The starting design is an antibody Fv against a thioredoxin-like fold domain-containing protein from the Asgard group. Its heavy chain makes most of the contacts, with CDR-H3 lying along a target strand and reaching a neighbouring helix. All the complexes here are computer models, and the binding outcomes are predicted from them rather than measured.

Target sequence: MTDENGEETEAEDDSEKVEIILFKSDTCAFCPRAEEVLRQTIEDFDPGMFKITTYNVSEDPEKAEEFGVFALPTIIIGGMSVTGIPDPEMLLKMILGSKIGMRR

Starting design: VH: EVQLVESGGGLVQPGGSLRLSCAASGFPFNYMWMNWVRQAPGKGLEWVGEIKNKANGYTTHYAESVKGRFTISRDDSKNSLYLQMNSLKTEDTAVYYCARAQLVVSGFDEHVAIFDPWGQGTTVTVSS VL: DIVMTQTPLSLSVTPGQPASISCKSSQSLVASDGKSFLNWVLQKPGQSPQRLIYEGSNRFSGVPDRFSGSGSGTDFTLKISRVEAEDVGVYYCMQGLTPVTFGQGTKLEIK

Co-folded model of the target and the binder:
């Protein structure tokens, strides 16, 4: 995305985006539902608002240790995590809380 | 791999000041909430305070025993956590640990810290 | 502040025998989603604290299955089914709501 001056703003936008990190595995029974709830929760927001990263611990098990993840599924927003199938209103609160901190 | 290393401890007189540092490596420090916990000689663990990440406004909270005397800060560009200790008292003598917090959200308003890892600690002695 | 009270404050146990440590909180540690935010932490002699149990009953990776946590609300228990020499140290219960508080610690010794 470029601004009115034709300059690249992706790096600045990335630093101001709400980062969402999802941890899952190939064998996690609850993970597909957690992904669906996340997708549904954010689908009415501007997609440019988010930086979404997904880690599959079957493929990258050391990433879970780096983020302190000890249960699956785990969704991390603004450095706070929720495990299991999340409540959509809880995800919204985590998103809005992260956005308020960044905007100040 | 994932590590926290405290430094800056030493001997200081009552009323003096000291600044502790905690160097983090092996994890995305800028996303994590960080804490200080201390342990007086022969005593149990006592929480000192926390600092939130950038997304949560870098806000801090302190135990009542240190409020107004200690200041927690962080520099995400250096993966470093700091504890500025002023107006030190003999009861501040302790091993000081930094700890990474994973904050688990439960319900709509509940944030619960789980500490992992802990650093090895740095010793502060406040004595005449 | 939530007060965490551990009993006993000291245990002396013959190797191979069970040990049980109680932790009581001054307020419920059960969150609105039903999770208990009580952690157990072990500090071995001369070492920094290390994780043991989260959410009342879940072992961290690498923690032997002879350790088990139970309880809910205000009453929590840590049990070691068969104490080994490497289990010596001070056990703390901890609640993670701000301000974070710890129990007084329970020193486990081998007799």
């Amino acid at each position: 995305m470029t601004d009115e001056n034709g300059e690249e703003t992706e790096a600045e936008d990335d630093s101001e985006k709400v980062e969402i990190i999802l941890f899952k595995s190939d064998t996690c029974a609850f993970c597909p539902r957690a992904e669906e709830v996340l997708r549904q929760t954010i689908e009415d927001f501007d997609p440019g608002m988010f930086k979404i990263t997904t880690y599959n611990v079957s493929e990258d098990p050391e990433k879970a240790e780096e983020f302190g993840v000890f249960a699956l599924p785990t969704i991390i927003i603004g450095g706070m995590s929720v495990t299991g199938i999340p409540d959509p209103e809880m995800l919204l609160k985590m998103i809005l809380g992260s956005k308020i901190g960044m905007r100040r | 791999e994932v590590q926290l290393v405290e430094s800056g401890g030493g001997l200081v007189q009552p009323g003096g000041s000291l600044r502790l540092s905690c160097a983090a490596s092996g994890f995305p420090f800028n996303y994590m909430w960080m804490n200080w916990v201390r342990q007086a000689p022969g005593k149990g663990l006592e929480w000192v305070g926390e600092i939130k990440n950038k997304a949560n406004g870098y806000t801090t909270h302190y135990a009542e025993s240190v409020k107004g005397r200690f200041t927690i800060s962080r520099d995400d560009s250096k993966n470093s956590l700091y504890l500025q200790m002023n107006s030190l008292k003999t009861e501040d003598t302790a091993v000081y640990y930094c700890a990474r917090a994973q904050l688990v959200v439960s319900g709509f308003d509940e944030h619960v810290a789980i500490f992992d890892p802990w650093g090895q600690g740095t010793t502060v002695t406040v004595s005449s | 502040d939530i007060v965490m009270t551990q009993t006993p404050l000291s245990l002396s146990v013959t190797p191979g025998q069970p040990a049980s440590i109680s932790c009581k909180s001054s307020q419920s540690l059960v969150a609105s989603d039903g999770k208990s935010f009580l952690n157990w932490v072990l500090q071995k002699p001369g070492q920094s604290p290390q994780r043991l149990i989260y959410e009342g009953s879940n072992r961290f990776s690498g923690v032997p299955d002879r350790f088990s946590g139970s309880g809910s609300g205000t009453d929590f228990t840590l049990k070691i089914s068969r104490v080994e020499a490497e289990d010596v140290g001070v056990y703390y219960c901890m609640q993670g709501l701000t301000p974070v508080t710890f129990g007084q610690g329970t020193k486990l010794e081998i007799k």

H: and L: mark the binder's heavy and light chains, and unprefixed residues belong to the target. Numbering is sequential along each chain and follows no antibody scheme.

In CDR-H3, H:Leu103 and H:Val105 form backbone hydrogen bonds with target Ser81, and the H:Val105 side chain rests against Met80, Met90 and Met94. CDR-H1 covers Glu66 and Phe67, while CDR-H2 meets the loop at Gly78. Target Phe70 lies against CDR-H3, L:Tyr54 and L:Phe60. Each variant is compared with the baseline, meaning the best design so far.

## Variant 1: H:Tyr31Phe, H:Asn53Tyr, H:Arg100Lys and H:Asp109Tyr

All four original residues make polar contacts. H:Tyr31 hydrogen-bonds to Glu19 and touches Phe67, H:Asn53 bonds to the Gly78 backbone, H:Arg100 bonds to the backbone of Glu65 and Glu66, and H:Asp109 forms a salt bridge with Lys93.

Under these replacements, predicted binding is far worse, so the starting design remains the baseline. The binder cannot be placed reliably, leaving no new contacts to read. Disturbing several polar anchors together is a plausible cause, but no single replacement can be blamed.

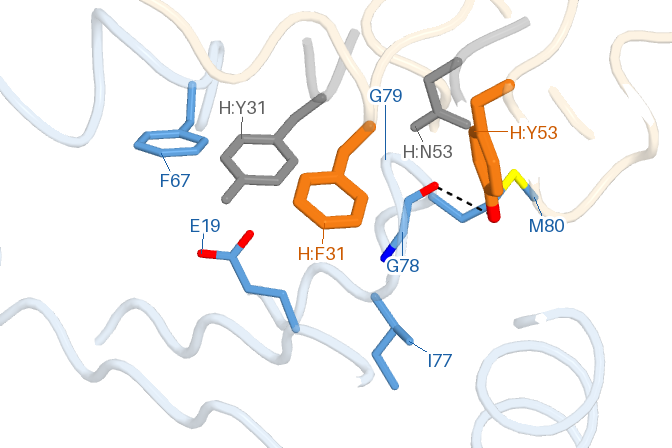
H:Tyr31Phe and H:Asn53Tyr near target Glu19, Phe67 and Gly78, with old side chains in gray, new ones in orange and target residues in blue. Dashes in these pictures mark polar contacts in a single prediction; the discussion ignores those that don't recur across predictions.

## Variant 2: H:Phe27Trp

H:Phe27 in CDR-H1 leans against Glu66. Assuming the binder acquires tryptophan here, the complex is expected to be about as stable as before, and the baseline stays.

The larger ring still meets only Glu66, while H:Phe108 loses contact with Asp87 and Glu89. The extra aromatic surface apparently finds nothing useful to cover.

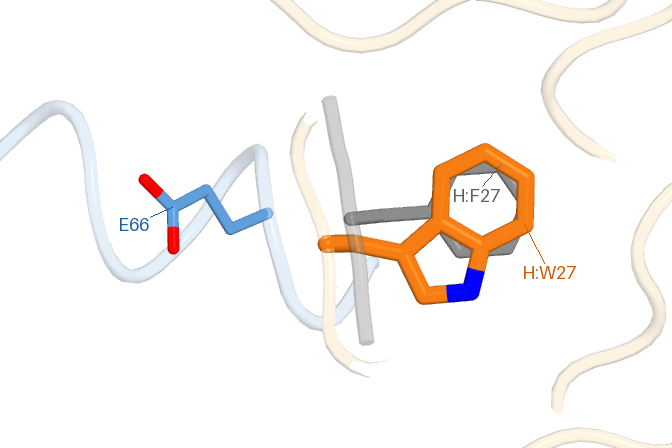
H:Phe27Trp beside target Glu66.

## Variant 3: H:His111Tyr

H:His111 in CDR-H3 touches Met80. The prediction is that tyrosine strengthens binding, and this variant becomes the baseline.

H:Tyr111 has no consistent target contact in this model, so the contacts do not explain the gain. An effect on the loop's conformation is possible.

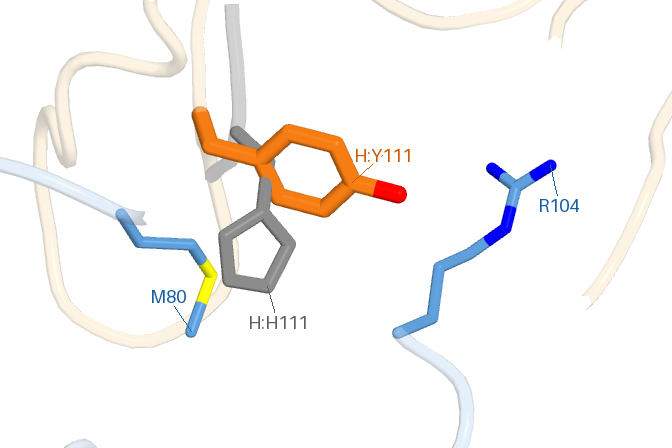
H:His111Tyr with target Met80 and Arg104.

## Variant 4: H:Val104Ala

In the current baseline, H:Val104 rests against Phe70, between the CDR-H3 residues that pair with the target strand. For the alanine variant, predicted affinity falls, so valine stays.

Alanine no longer reaches Phe70 and only grazes Ser81. The salt bridge from H:Asp109 to Lys93 also disappears. A methyl group is probably too small to cover the aromatic ring, and valine's branching may also help keep this stretch extended.

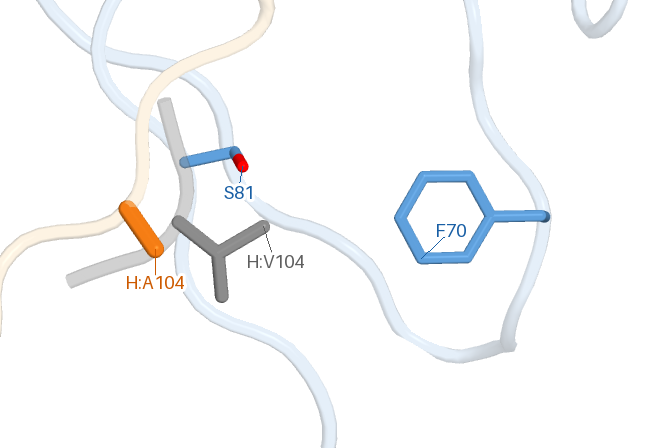
H:Val104Ala near target Phe70 and Ser81.

## Variant 5: H:Arg100Ser

H:Arg100, at the base of CDR-H3, donates hydrogen bonds to the backbone of Glu65 and Glu66. Think of serine here as a large downgrade to predicted binding. It is not kept.

The model gives no dependable arrangement for the complex, and this time a single replacement is responsible. Those glutamates lie near the end of a helix, where backbone carbonyls are often free to accept hydrogen bonds. Arginine's reach and positively charged guanidinium group probably suit that site, and serine offers neither. The lysine in variant 1 may also have lacked the necessary geometry, though it is not tested alone.

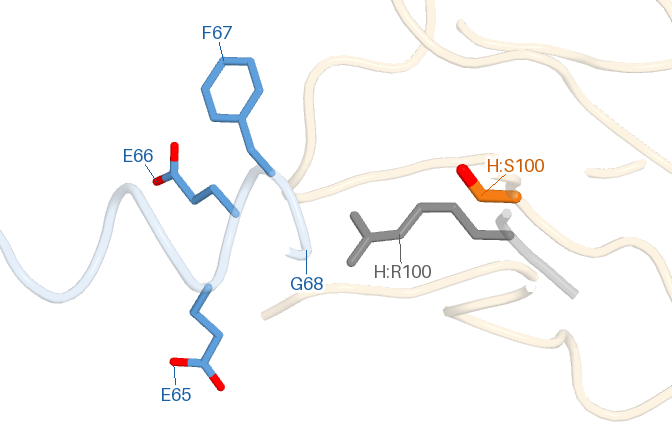
H:Arg100Ser beside target Glu65, Glu66, Phe67 and Gly68.

## Variant 6: H:Gln102Trp

H:Gln102 in CDR-H3 sits against Gly68. Under the tryptophan replacement, modelled binding is worse, and glutamine is retained.

Tryptophan keeps the Gly68 contact and adds Phe67 and Ile76, but H:Val104 comes away from Phe70. The bulky ring may gain its own contacts by shifting the rest of the loop. Touching more of the target at one position does not guarantee a better interface.

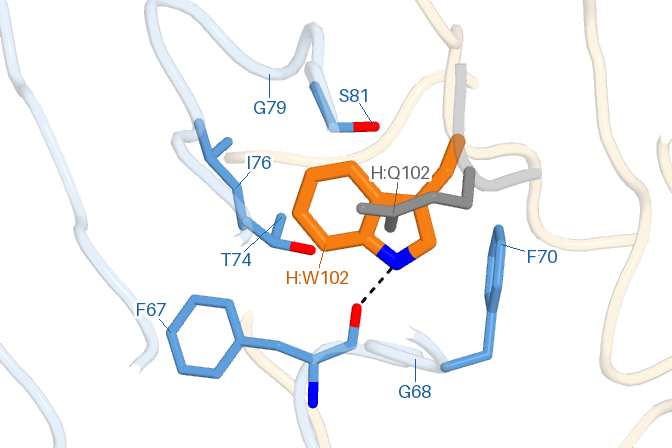
H:Gln102Trp among target Phe67, Gly68, Phe70 and Ile76.

## Variant 7: H:Val104Leu

This replacement lengthens H:Val104, the CDR-H3 side chain against Phe70. With leucine in place, the computed complex is about as stable as before, so the baseline keeps valine.

Leucine holds on to Phe70 and also touches Ser81, while a hydrogen bond from the H:Leu103 backbone to Ser81 is lost. Together with the alanine result, this suggests that the position needs enough hydrophobic bulk to reach Phe70 and gains little from more.

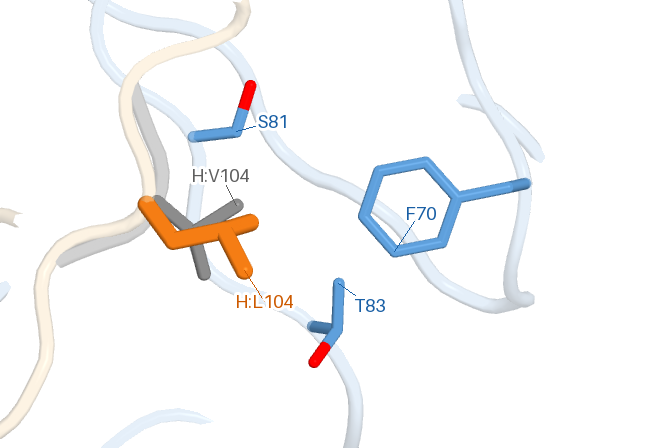
H:Val104Leu with target Phe70, Ser81 and Thr83.

## Variant 8: H:Met32Phe

H:Met32 in CDR-H1 contacts Phe67. Going by the model, phenylalanine strengthens binding, and it joins H:Tyr111 in the baseline.

The partner is still Phe67, so the likely difference is the quality of the fit. A rigid ring can pack well against another aromatic ring, and it gives up less freedom on binding than a flexible methionine.

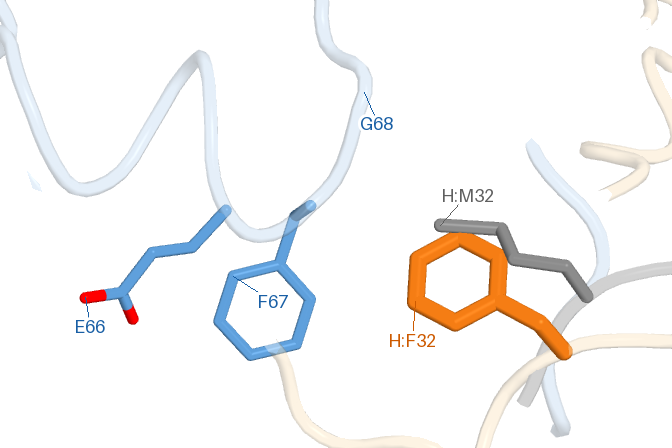
H:Met32Phe near target Glu66, Phe67 and Gly68.

## Variant 9: H:Leu103Val

H:Leu103 touches Met80 with its side chain and bonds to Ser81 through its backbone. For the valine variant, predicted affinity rises relative to the baseline, and the replacement is carried forward.

Valine makes the same contacts, so they do not account for the difference. One possibility is that its beta-branched side chain, which favors strand conformations, helps hold CDR-H3 in shape for pairing with the target.

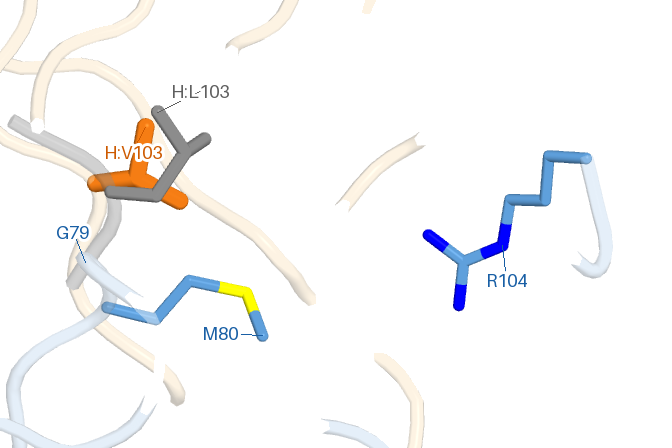
H:Leu103Val with target Gly79, Met80 and Arg104.

## Variant 10: H:Tyr31Leu, H:Trp33Phe, H:Phe108Trp and L:Leu97Asn

In CDR-H1, H:Tyr31 hydrogen-bonds to Glu19 and lies against Ile21 and Phe67, while H:Trp33 just brushes Met80. H:Phe108 in CDR-H3 contacts Glu89 and Met90, and its backbone bonds to Lys93. L:Leu97 in CDR-L3 has no lasting target contact.

Think of this set as an upgrade to predicted binding. All four replacements enter the baseline.

H:Phe33 now sits properly against Met80, H:Trp108 lies along Glu89 and Lys93, and H:Val2 picks up Glu66. H:Leu31 only skims the target, and L:Asn97 stays clear of it. Better packing may outweigh the lost Glu19 hydrogen bond, but the credit cannot be assigned to any one replacement.

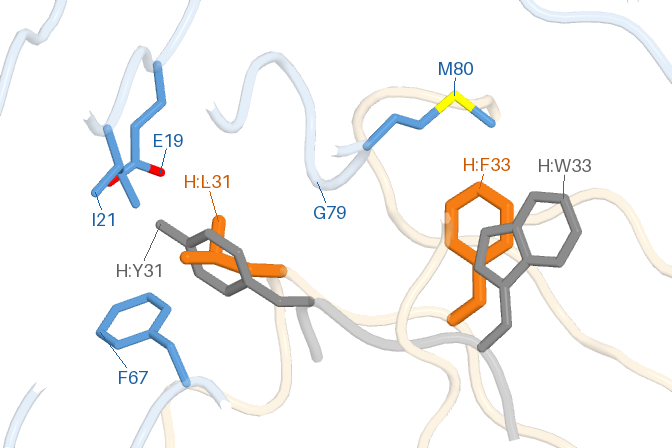
H:Tyr31Leu and H:Trp33Phe near target Glu19, Ile21, Phe67 and Met80.

## Variant 11: H:Lys54Asn

H:Lys54 in CDR-H2 makes no regular contact with the target, although its neighbours meet Gly78. Under the asparagine replacement, predicted binding is essentially unaffected, and lysine stays.

Asparagine finds no partner either, which probably explains the indifference. H:Gln102 loses its contact with Gly68 at no evident cost.

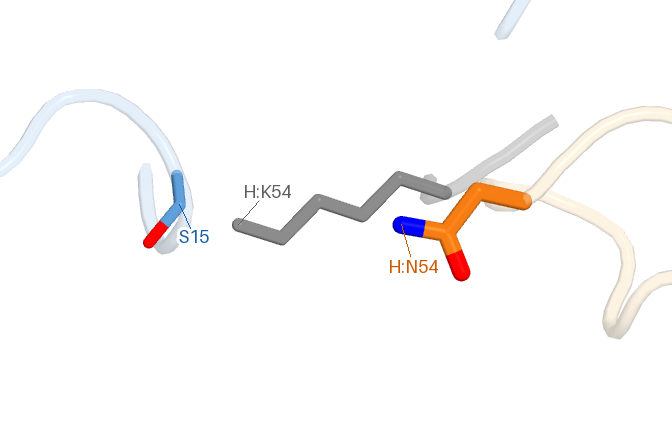
H:Lys54Asn with target Ser15.

## Variant 12: H:Arg100Trp, H:Glu110Tyr, L:Tyr54Ile and L:Thr98Tyr

In this baseline, H:Arg100 bonds to the Glu66 backbone and the framework residue L:Tyr54 touches Phe70. Neither H:Glu110 in CDR-H3 nor L:Thr98 in CDR-L3 consistently reaches the target.

Assuming the binder acquires all four replacements, the complex is predicted to be far less stable. None is kept.

H:Trp100 lies against Glu66, Phe67 and Gly68 but lacks the backbone hydrogen bond. L:Ile54 still meets Phe70, H:Tyr110 grazes Lys93, and L:Tyr98 finds no partner. Elsewhere, H:Val2 leaves Glu66, H:Val104 leaves Phe70, and H:Tyr111 loses the Met80 contact it has in the baseline. Given variant 5, losing the arginine is the leading suspect, though the other replacements may contribute.

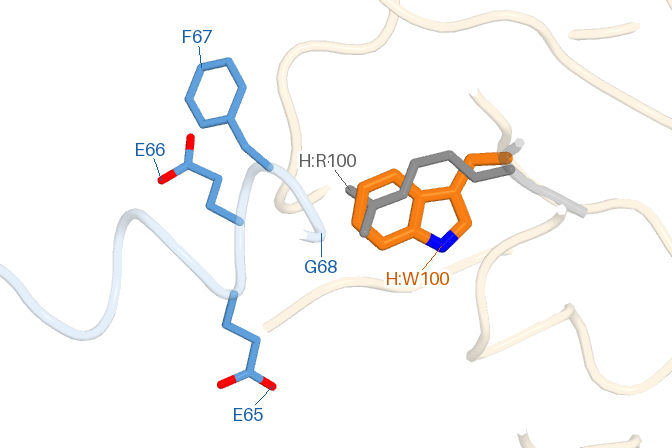
H:Arg100Trp beside target Glu65, Glu66, Phe67 and Gly68.

## Variant 13: L:Leu29Tyr

L:Leu29 in CDR-L1 has no persistent target contact. The expectation is that tyrosine leaves binding about unchanged, and the baseline stands.

Tyrosine does not engage the target either, so its larger ring presumably has nothing to add.

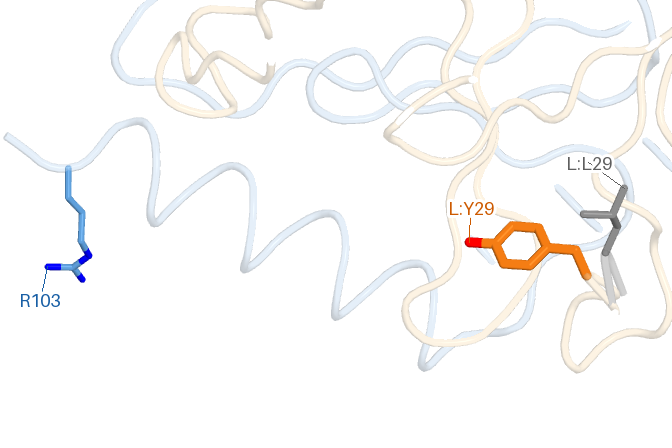
L:Leu29Tyr with target Arg103.

## Variant 14: H:Val105Asp

H:Val105 nestles among Met80, Met90 and Met94 while its backbone pairs with Ser81. For the aspartate variant, predicted affinity falls sharply, and valine stays.

Aspartate keeps the backbone bond and still touches Met80 and Met94, but loses Met90. The likely problem is burying a charge: the carboxylate has to shed water, and methionines offer little in return. Strand pairing alone seems unable to compensate.

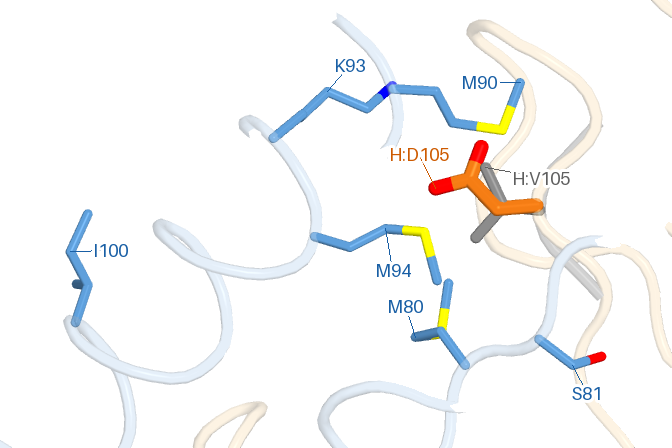
H:Val105Asp among target Met80, Ser81, Met90 and Met94.

## Variant 15: H:Val104Ile, H:Glu110Asp, H:Tyr111Arg and L:Phe37Glu

H:Val104 contacts Phe70 and H:Tyr111 contacts Met80. H:Glu110 and the CDR-L1 residue L:Phe37 have no settled target partner.

Think of this combination as roughly neutral for predicted binding. The baseline is unchanged.

H:Ile104 keeps Phe70, consistent with a need for hydrophobic bulk there. H:Arg111 leaves Met80, while H:Asp110 comes into contact with it. H:Ile114 separates from Phe70, and L:Lys35 loses a hydrogen bond to Thr83. Gains and losses may be cancelling, so the individual replacements are not necessarily neutral.

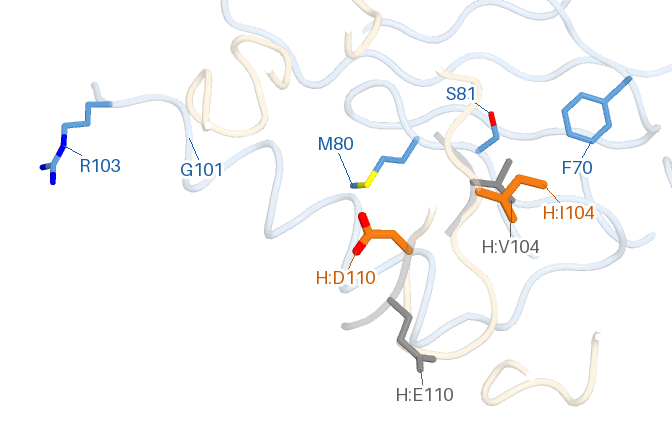
H:Val104Ile and H:Glu110Asp near target Phe70, Met80 and Ser81.

## The resulting design

The best design is variant 10, which is predicted to bind far better than the start. It carries H:Tyr31Leu, H:Met32Phe, H:Trp33Phe, H:Leu103Val, H:Phe108Trp, H:His111Tyr and L:Leu97Asn.

Final design: VH: EVQLVESGGGLVQPGGSLRLSCAASGFPFNLFFMNWVRQAPGKGLEWVGEIKNKANGYTTHYAESVKGRFTISRDDSKNSLYLQMNSLKTEDTAVYYCARAQVVVSGWDEYVAIFDPWGQGTTVTVSS VL: DIVMTQTPLSLSVTPGQPASISCKSSQSLVASDGKSFLNWVLQKPGQSPQRLIYEGSNRFSGVPDRFSGSGSGTDFTLKISRVEAEDVGVYYCMQGNTPVTFGQGTKLEIK

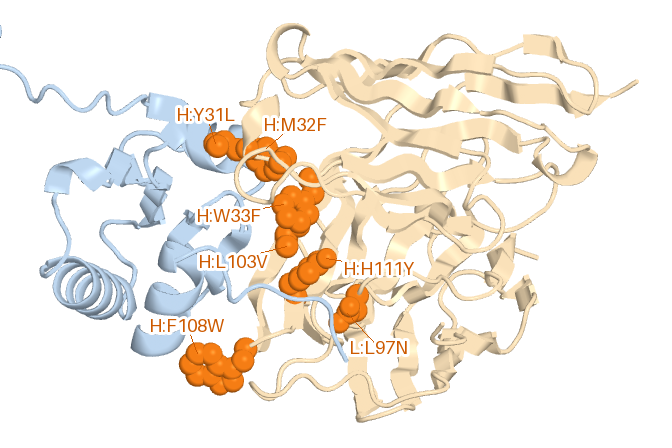
The whole final complex, with the target in pale blue, the binder in pale orange and side chains that differ from the start as orange spheres.

The predictions favor a CDR-H3 that pairs its backbone with target Ser81 and presents compact hydrophobic side chains on either side. H:Val103 does better than leucine beside Met80, H:Val104 or a somewhat larger aliphatic residue covers Phe70, and H:Val105 suits the patch formed by Met80, Met90 and Met94. At the base of the loop, they favor keeping H:Arg100 bonded to the backbone around Glu66.

Around that core, H:Phe32 against Phe67 and H:Tyr111 near Met80 each improve predicted binding alone, whereas H:Leu31, H:Phe33, H:Trp108 and L:Asn97 are supported only as a group. The best model also keeps H:Asn53 and H:Asn56 bonded to Gly78, and L:Tyr54 and L:Phe60 against Phe70, though no variant isolates their contributions.

The predictions argue most strongly against losing H:Arg100 or putting an acidic residue in place of H:Val105. They also disfavor shrinking H:Val104 and forcing a bulky ring in at H:Gln102.